The target is the ribosomal protein S18 acetylase RimI-like enzyme from Clostridium.

Target sequence: MIRLATILDMNEIMDIVKETIVDMDKNNNHQWNNEYPLSKDFEKDIENKELYVIEEEGRVSGFACINKDEPIEYKDIKWSKDKEAYIIHRLAIACKYRGRGNAYKLMKFAESLAIENNINYLKTDTMFSNPNAQKLFEKCGYKYAGILRFQGREENFFCYEKII

Starting minibinder: MKRSVSRELAAKIFREEVEEFLRQYESVKLNGLRAVTEEEARVGALRALRRFAARVRKEIEKQQ

Predicted structure:
Amino acid sequence: MIRLATILDMNEIMDIVKETIVDMDKNNNHQWNNEYPLSKDFEKDIENKELYVIEEEGRVSGFACINKDEPIEYKDIKWSKDKEAYIIHRLAIACKYRGRGNAYKLMKFAESLAIENNINYLKTDTMFSNPNAQKLFEKCGYKYAGILRFQGREENFFCYEKII
Amino acid sequence: MKRSVSRELAAKIFREEVEEFLRQYESVKLNGLRAVTEEEARVGALRALRRFAARVRKEIEKQQ
């Protein structure tokens, strides 16, 4: 089931972050690290009611932040539409629960949430060296929209968009 | 097909899931996070019951 995260989910969220950092490091991917994301980033997302968790049997198997907050660097992308969008941030699935369609379910949930709020445009991004996220976005019907570089990062990120 | 879980095993599972919920509650305080709201406590308690139900179901499935 997908629900709003609560502050009581924090330990499970941060456990997923820690294992994701380890997996990313094994693949020479530093999209997530010891400085990002931190518990305070999720605390803010929870307070704003923008962080969602997916549960399997009462255990948090993944999460995503879904809001209207476009990173400032998104202004460098030639998006196909100049209109309000939902942005998917900080999506992750626990290693134990990967390969079960949980990431796809969160992506489809974001689309449903956008429709409920009269928004038919979604945006997201992932690091160049993260082909699994790129495949997920393509499977969900997203189109490549451009490449950007976040402030303080050395790696290029691929941006994706979907009109529903 | 008859499926059952002993009272003792059910009680053990329930206690473990309640203790896990309480540890999450204490962890919020110990890590200096903001106080748990009434709604968040309710959501957490319902999650503990979902964990309990799932573990009981798995014990019944092992009997097959």
């Amino acid at each position: 089931m997908i629900r709003l995260a609560t502050i009581l989910d924090m330990n499970e969220i941060m456990d997923i972050v820690k294992e994701t950092i380890v997996d990313m490091d094994k693949n020479n991917n530093h999209q997530w690290n010891n400085e990002y994301p931190l518990s305070k980033d999720f605390e803010k997302d929870i307070e704003n009611k923008e962080l969602y968790v997916i549960e399997e049997e009462g255990r948090v198997s993944g999460f995503a932040c879904i809001n209207k907050d476009e990173p400032i660097e998104y202004k460098d992308i030639k998006w196909s539409k100049d209109k309000e969008a939902y942005i998917i941030h900080r999506l992750a699935i626990a290693c134990k629960y990967r390969g079960r369609g949980n990431a796809y379910k969160l992506m489809k949930f974001a689309e449903s949430l956008a429709i409920e709020n009269n928004i038919n445009y979604l945006k997201t991004d992932t690091m160049f060296s993260n082909p699994n996220a790129q495949k997920l976005f393509e499977k969900c019907g997203y189109k490549y929209a451009g490449i950007l570089r976040f402030q303080g990062r050395e790696e290029n990120f691929f941006c994706y968009e979907k009109i529903i | 097909m008859k499926r059952s879980v002993s009272r003792e095993l059910a009680a053990k599972i329930f206690r473990e899931e309640v203790e896990e919920f309480l540890r999450q509650y204490e962890s919020v305080k110990l890590n200096g996070l903001r106080a748990v709201t009434e709604e968040e406590a309710r959501v957490g308690a319902l999650r503990a019951l979902r964990r309990f139900a799932a573990r009981v179901r798995k014990e019944i499935e092992k009997q097959q």

All structures here are modelled, so every effect on binding is a prediction rather than a measurement.

Tried E17A/L33A/R47K; binding to the target holds about steady, per model. Binder position 17, in helix 1, loses its salt bridge to target R59, and loop residue 33 retreats from target I7, M10 and E43. In helix 2, K47 keeps arginine's salt bridges to target D9 and E12, suggesting that either cation can serve there. The starting design remains the incumbent.

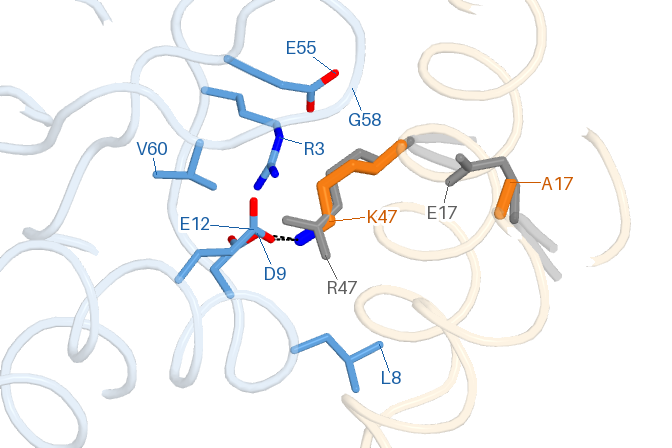
R47K and E17A near target D9, E12 and E55, with old side chains gray, new ones orange and target residues blue. Here and below, any dashes link polar atoms that lie close in one sampled model; the discussion ignores those that don't recur across predictions.

Note re R34V/R47K/R57M: weakens predicted affinity for the target. Binder loop residue 34 loses a backbone hydrogen bond to target E43 and a salt bridge to target E47, while M57 in helix 2 cannot pair with target E57. K47 again keeps its salt bridges, so the other mutations are likelier causes. The incumbent stays.

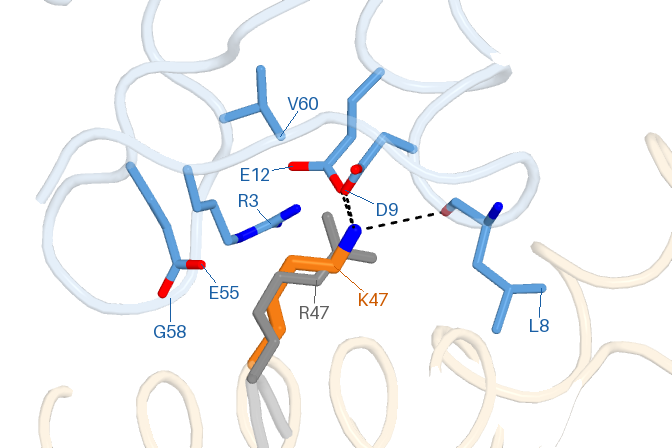
R47K with target R3, D9, E12 and E55.

Mutation: S27R/E40K/K58Y | predicted binding: greatly weakened relative to the incumbent. The candidate has no reliable placement, so its contacts are unknown. In the incumbent, S27 hydrogen-bonds to target N11, E40 rests against target T6 and bonds to the I7 backbone, and K58 pairs with target E57. Any of these changes could be responsible, and none is kept.

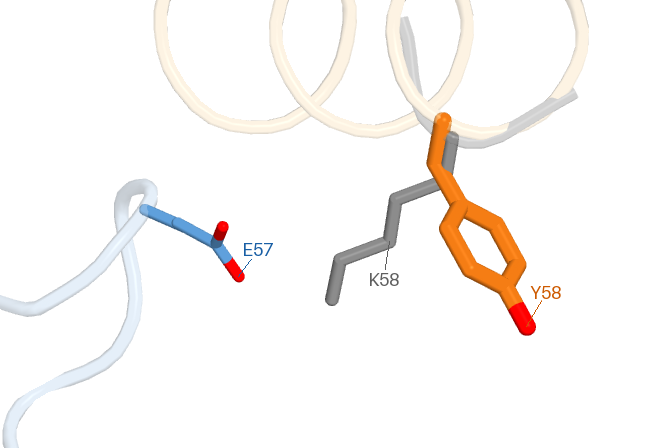
K58Y beside target E57, laid onto the earlier design's pose.

The R47P/R51F form of the binder is predicted to grip the target far less tightly. Its docking is uncertain. The mutations remove the helix 2 arginines that pair with target D9 and E12, and proline, lacking a backbone NH, may also distort the helix. The candidate is discarded.

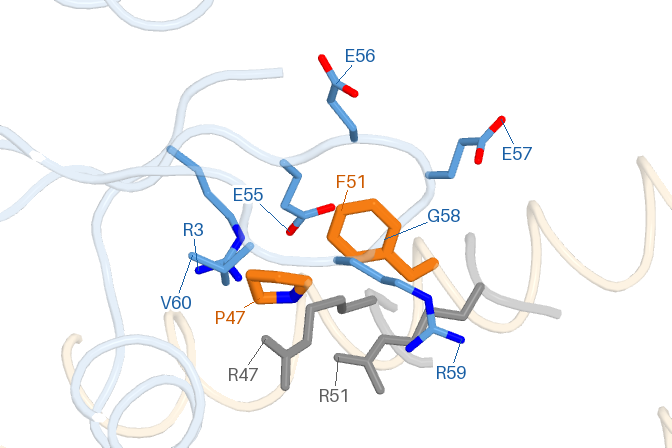
R47P and R51F near target E55, G58 and R59, laid onto the earlier design's pose.

If you make E17R/V36I/K58A in this binder, predicted binding goes down sharply. No dependable complex emerges. Binder R17 would face a like charge in target R59, A58 cannot pair with target E57, and I36 enlarges a loop residue touching target I7 and L8. Their effects cannot be separated, and the incumbent stands.

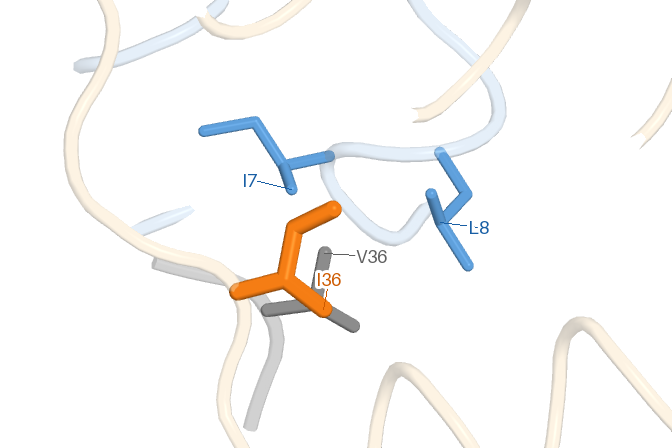
V36I with target I7 and L8.

Tried L33W/E40Y/R51N; binding to the target drops steeply, per model. The binding mode is unresolved. Bulky rings replace binder L33 and E40, both of which touch target I7, and neutral N51 cannot form arginine's salt bridge to target E12. Crowding or lost charge may be the cause. Nothing carries forward.

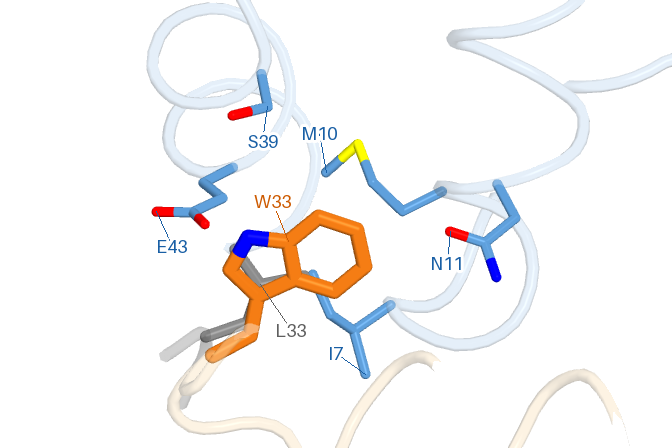
L33W with target I7, M10 and E43.

Note re R51L/K58M: greatly weakens predicted affinity for the target. The model cannot settle on a complex. Hydrophobic side chains replace helix 2 cations that paired with target E12 and E57, and leucine cannot supply R51's hydrogen bond to the target G58 backbone. This surface seems to prefer charged partners, and the incumbent holds.

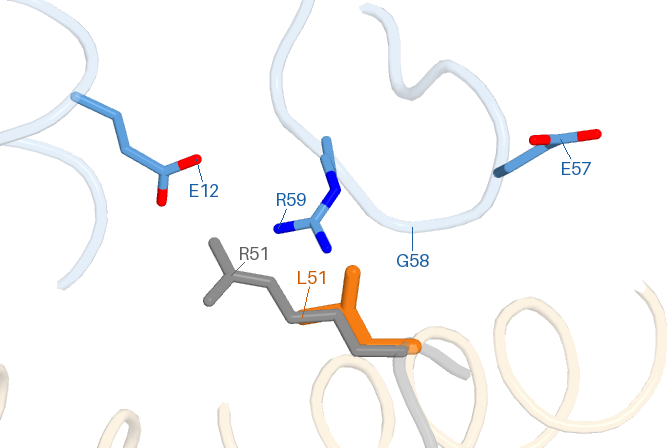
R51L with target E12, G58 and R59.

Mutation: V28A/G32Y/K58R | predicted binding: improved relative to the incumbent. Binder G32 made no lasting contact, whereas Y32 reaches from the loop to lie against target I7, M10, S39 and E43 and hydrogen-bond to N11. The smaller A28 keeps target I7 but releases L8, which binder F21 and Q24 now touch. R58 preserves the salt bridge to target E57, while binder L33 slips off the target.

Tyrosine suits a patch mixing nonpolar and polar groups and plausibly drives the gain, though it is not tested alone. This candidate becomes the incumbent.

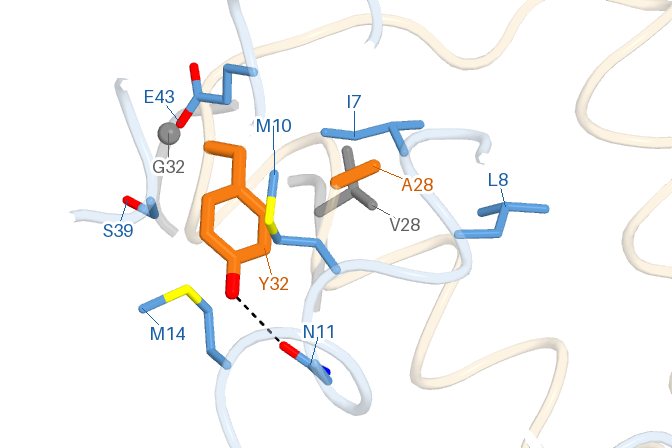
G32Y and V28A with target I7, L8, M10, N11 and E43.

The A35P/R47Y form of the binder is expected to grip the target far less tightly. Its position on the target is unclear. Binder A35 in the loop had no stable contact, whereas R47 paired with target D9 and E12 and bonded to the L8 backbone. That makes the loss of its charge the stronger suspect. The incumbent is retained.

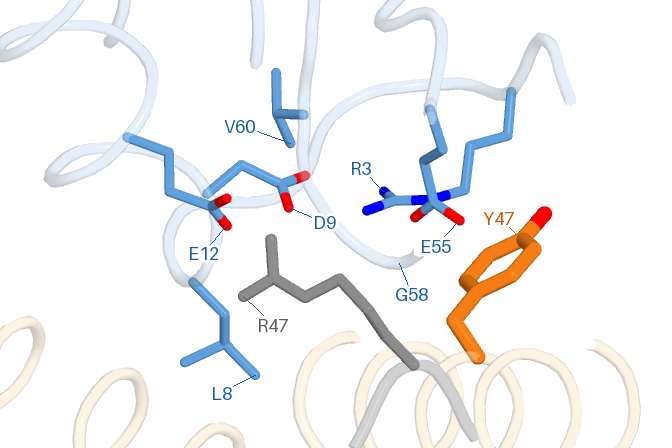
R47Y with target L8, D9, E12 and E55.

If you make E17H/R51Q/R55F in this binder, modelled binding falls a long way. No trustworthy arrangement is found. Binder E17 only grazed target R59, and R55 sat near that same positive charge, so neither offered much visible attraction. Glutamine at 51 remains polar but is shorter than arginine and cannot salt-bridge target E12, which may matter more. The candidate is dropped.

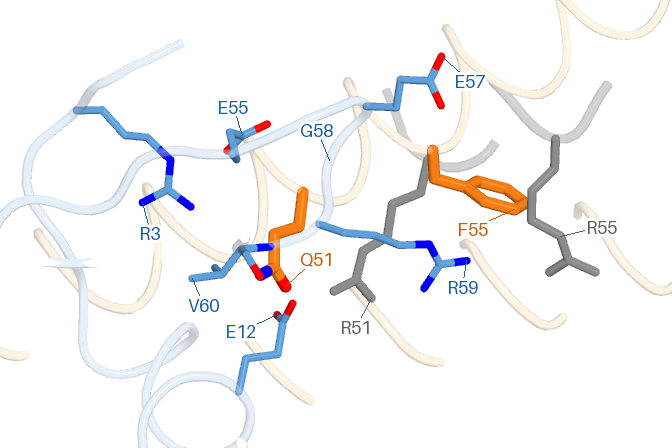
R51Q and R55F near target E12, G58 and R59, laid onto the earlier design's pose.

Tried Y25L/A28T/R50N; binding to the target drops heavily, per model. The docking is again ambiguous. In binder helix 1, Y25 brushed target L8, and threonine adds a polar branch where A28 met target I7. In helix 2, N50 gives up the charge that paired with target E55 and the long side chain that lay against M1. Either site could explain the result, and the incumbent stays.

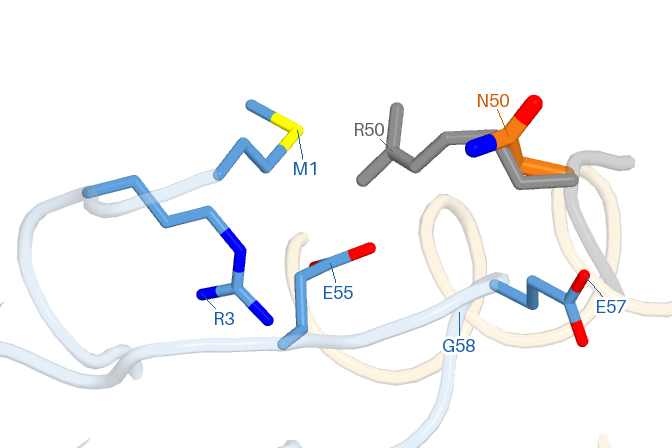
R50N near target M1, R3 and E55, laid onto the earlier design's pose.

Note re Y32F/V36T/A54T: greatly weakens computed affinity for the target. Binder F32 still meets target I7, M10 and E43, but without the hydroxyl it loses the N11 hydrogen bond and the S39 contact. T36 still touches target L8 and T54 still touches target E57, while binder Q24 leaves L8. The hydroxyl looks valuable, although the threonines may carry costs that the contacts do not reveal. None of this is kept.

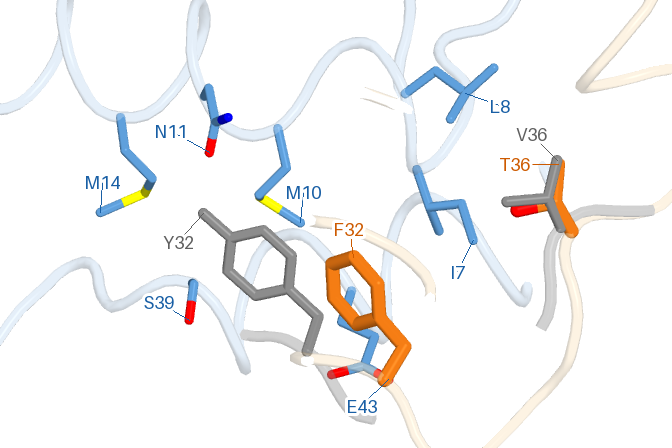
Y32F and V36T with target I7, L8, M10, N11 and S39.

Mutation: S27Q/R51S | predicted binding: much weakened relative to the incumbent. The complex is too uncertain to read. Glutamine lengthens the binder residue that hydrogen-bonded to target N11, and serine at 51 is probably too short to reach target E12 or the G58 backbone. The incumbent is unchanged.

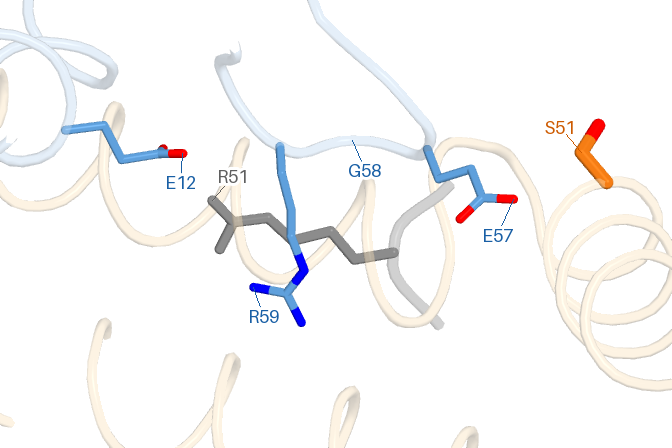
R51S near target E12, G58 and R59, laid onto the earlier design's pose.

The E40I/R47H/R50Y form of the binder is modelled to hold the target far more loosely. It finds no well-defined seat. Binder I40 lacks the carboxylate that could accept a hydrogen bond from the target I7 backbone. Mostly neutral H47 and neutral Y50 are poor substitutes for arginines facing target D9, E12 and E55. The candidate is set aside.

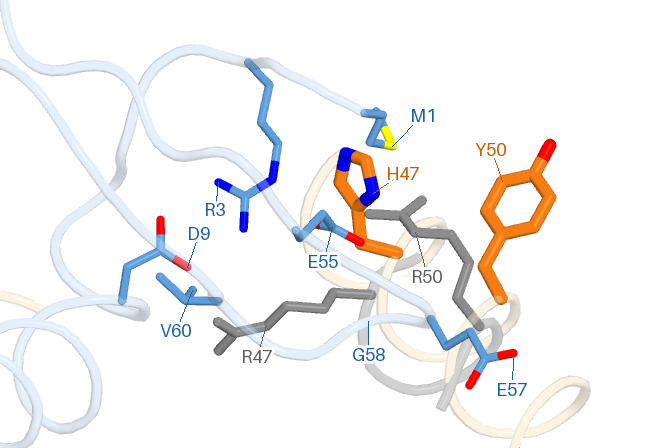
R47H and R50Y near target M1, D9 and E55, laid onto the earlier design's pose.

If you make L33S/R34L/E40D in this binder, predicted binding goes up. Binder L33 had lost touch with the target, but S33 hydrogen-bonds to target E43 through both side chain and backbone. L34 trades the salt bridge to target E47 for nonpolar contact with I7, E43, I46 and E47, plus a backbone hydrogen bond to E43. The shorter D40 keeps target T6 but loses I7.

A better-seated loop probably outweighs these losses. Leucine also reaches a surface that valine missed earlier, albeit in a different loop sequence. All these mutations enter the new incumbent.

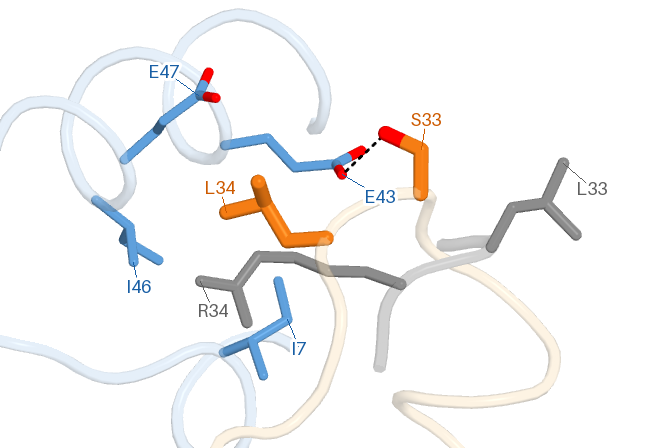
R34L and L33S with target I7, E43, I46 and E47.

Tried A35L/V43A/R51P; binding to the target drops sharply, per model. Binder L35 only skims target I7, as alanine did, and A43 loses valine's contact with target R3 and T6. P51 still touches target G58 and R59 but loses the hydrogen bond to the G58 backbone. Binder R47, though unmutated, loses its salt bridges to target D9 and E12, suggesting that helix 2 has shifted. The incumbent stands.

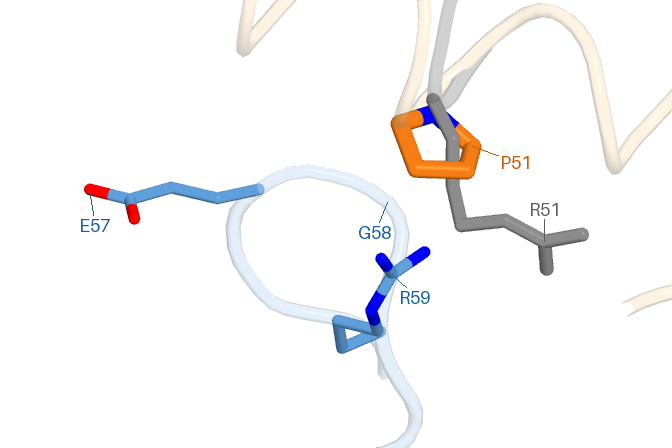
R51P with target E57, G58 and R59.

Note re Q24N/A35P: improves predicted affinity for the target. In binder helix 1, N24 gives up glutamine's hydrogen bond to target E12 and only brushes L8 and N11, while P35 stays at the fringe of target I7. Binder E20 gains a salt bridge to target R59, and S33 loses its side-chain bond to target E43.

These contacts do not clearly explain the gain, though proline may stiffen the loop. Its presence here also points to R47Y as the problem in the earlier A35P/R47Y candidate. Both mutations are kept.

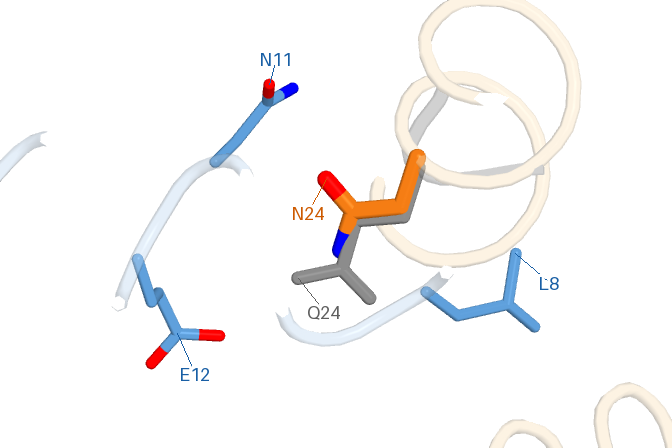
Q24N with target L8, N11 and E12.

The best design overall carries Q24N/V28A/G32Y/L33S/R34L/A35P/E40D/K58R. It has a confidently modelled interface and is predicted to bind far better than the start.

Final minibinder: MKRSVSRELAAKIFREEVEEFLRNYESAKLNYSLPVTEEDARVGALRALRRFAARVRREIEKQQ

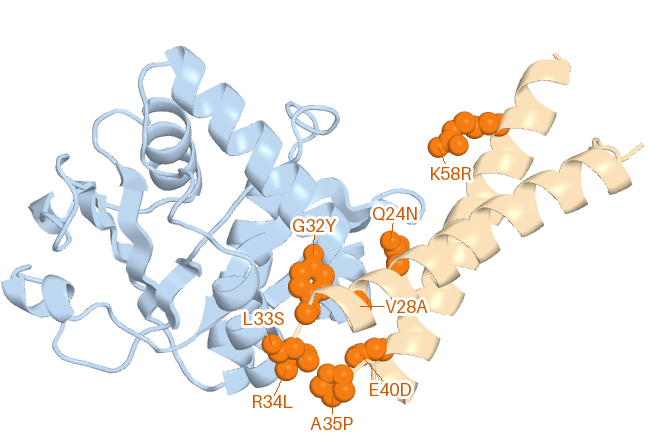
The final complex, with the target pale blue, the binder pale orange and side chains that differ from the start as orange spheres.

Against this target, the predictions favor a closely fitted loop alongside a positively charged helix. In the binder loop, they favor tyrosine at 32 to cover target I7 and M10 and bond to N11, serine at 33 beside target E43, leucine at 34 against target I7 and I46, and proline at 35. Binder F21, Y25, A28 and V36 provide nonpolar cover for target I7 and L8, while S27 bonds to N11 and E17 and E20 pair with R59.

In helix 2, the predictions favor a cation at 47 for target D9 and E12, arginine at 50 for target E55, and cations at 57 and 58 for target E57. They also favor keeping binder V43 against target R3 and T6, and R51 for the target G58 backbone, since every candidate replacing R51 fares far worse. They disfavor neutralizing these cations, placing proline within helix 2 and removing the Y32 hydroxyl. Because mutations always come in groups, each single-position preference remains an inference.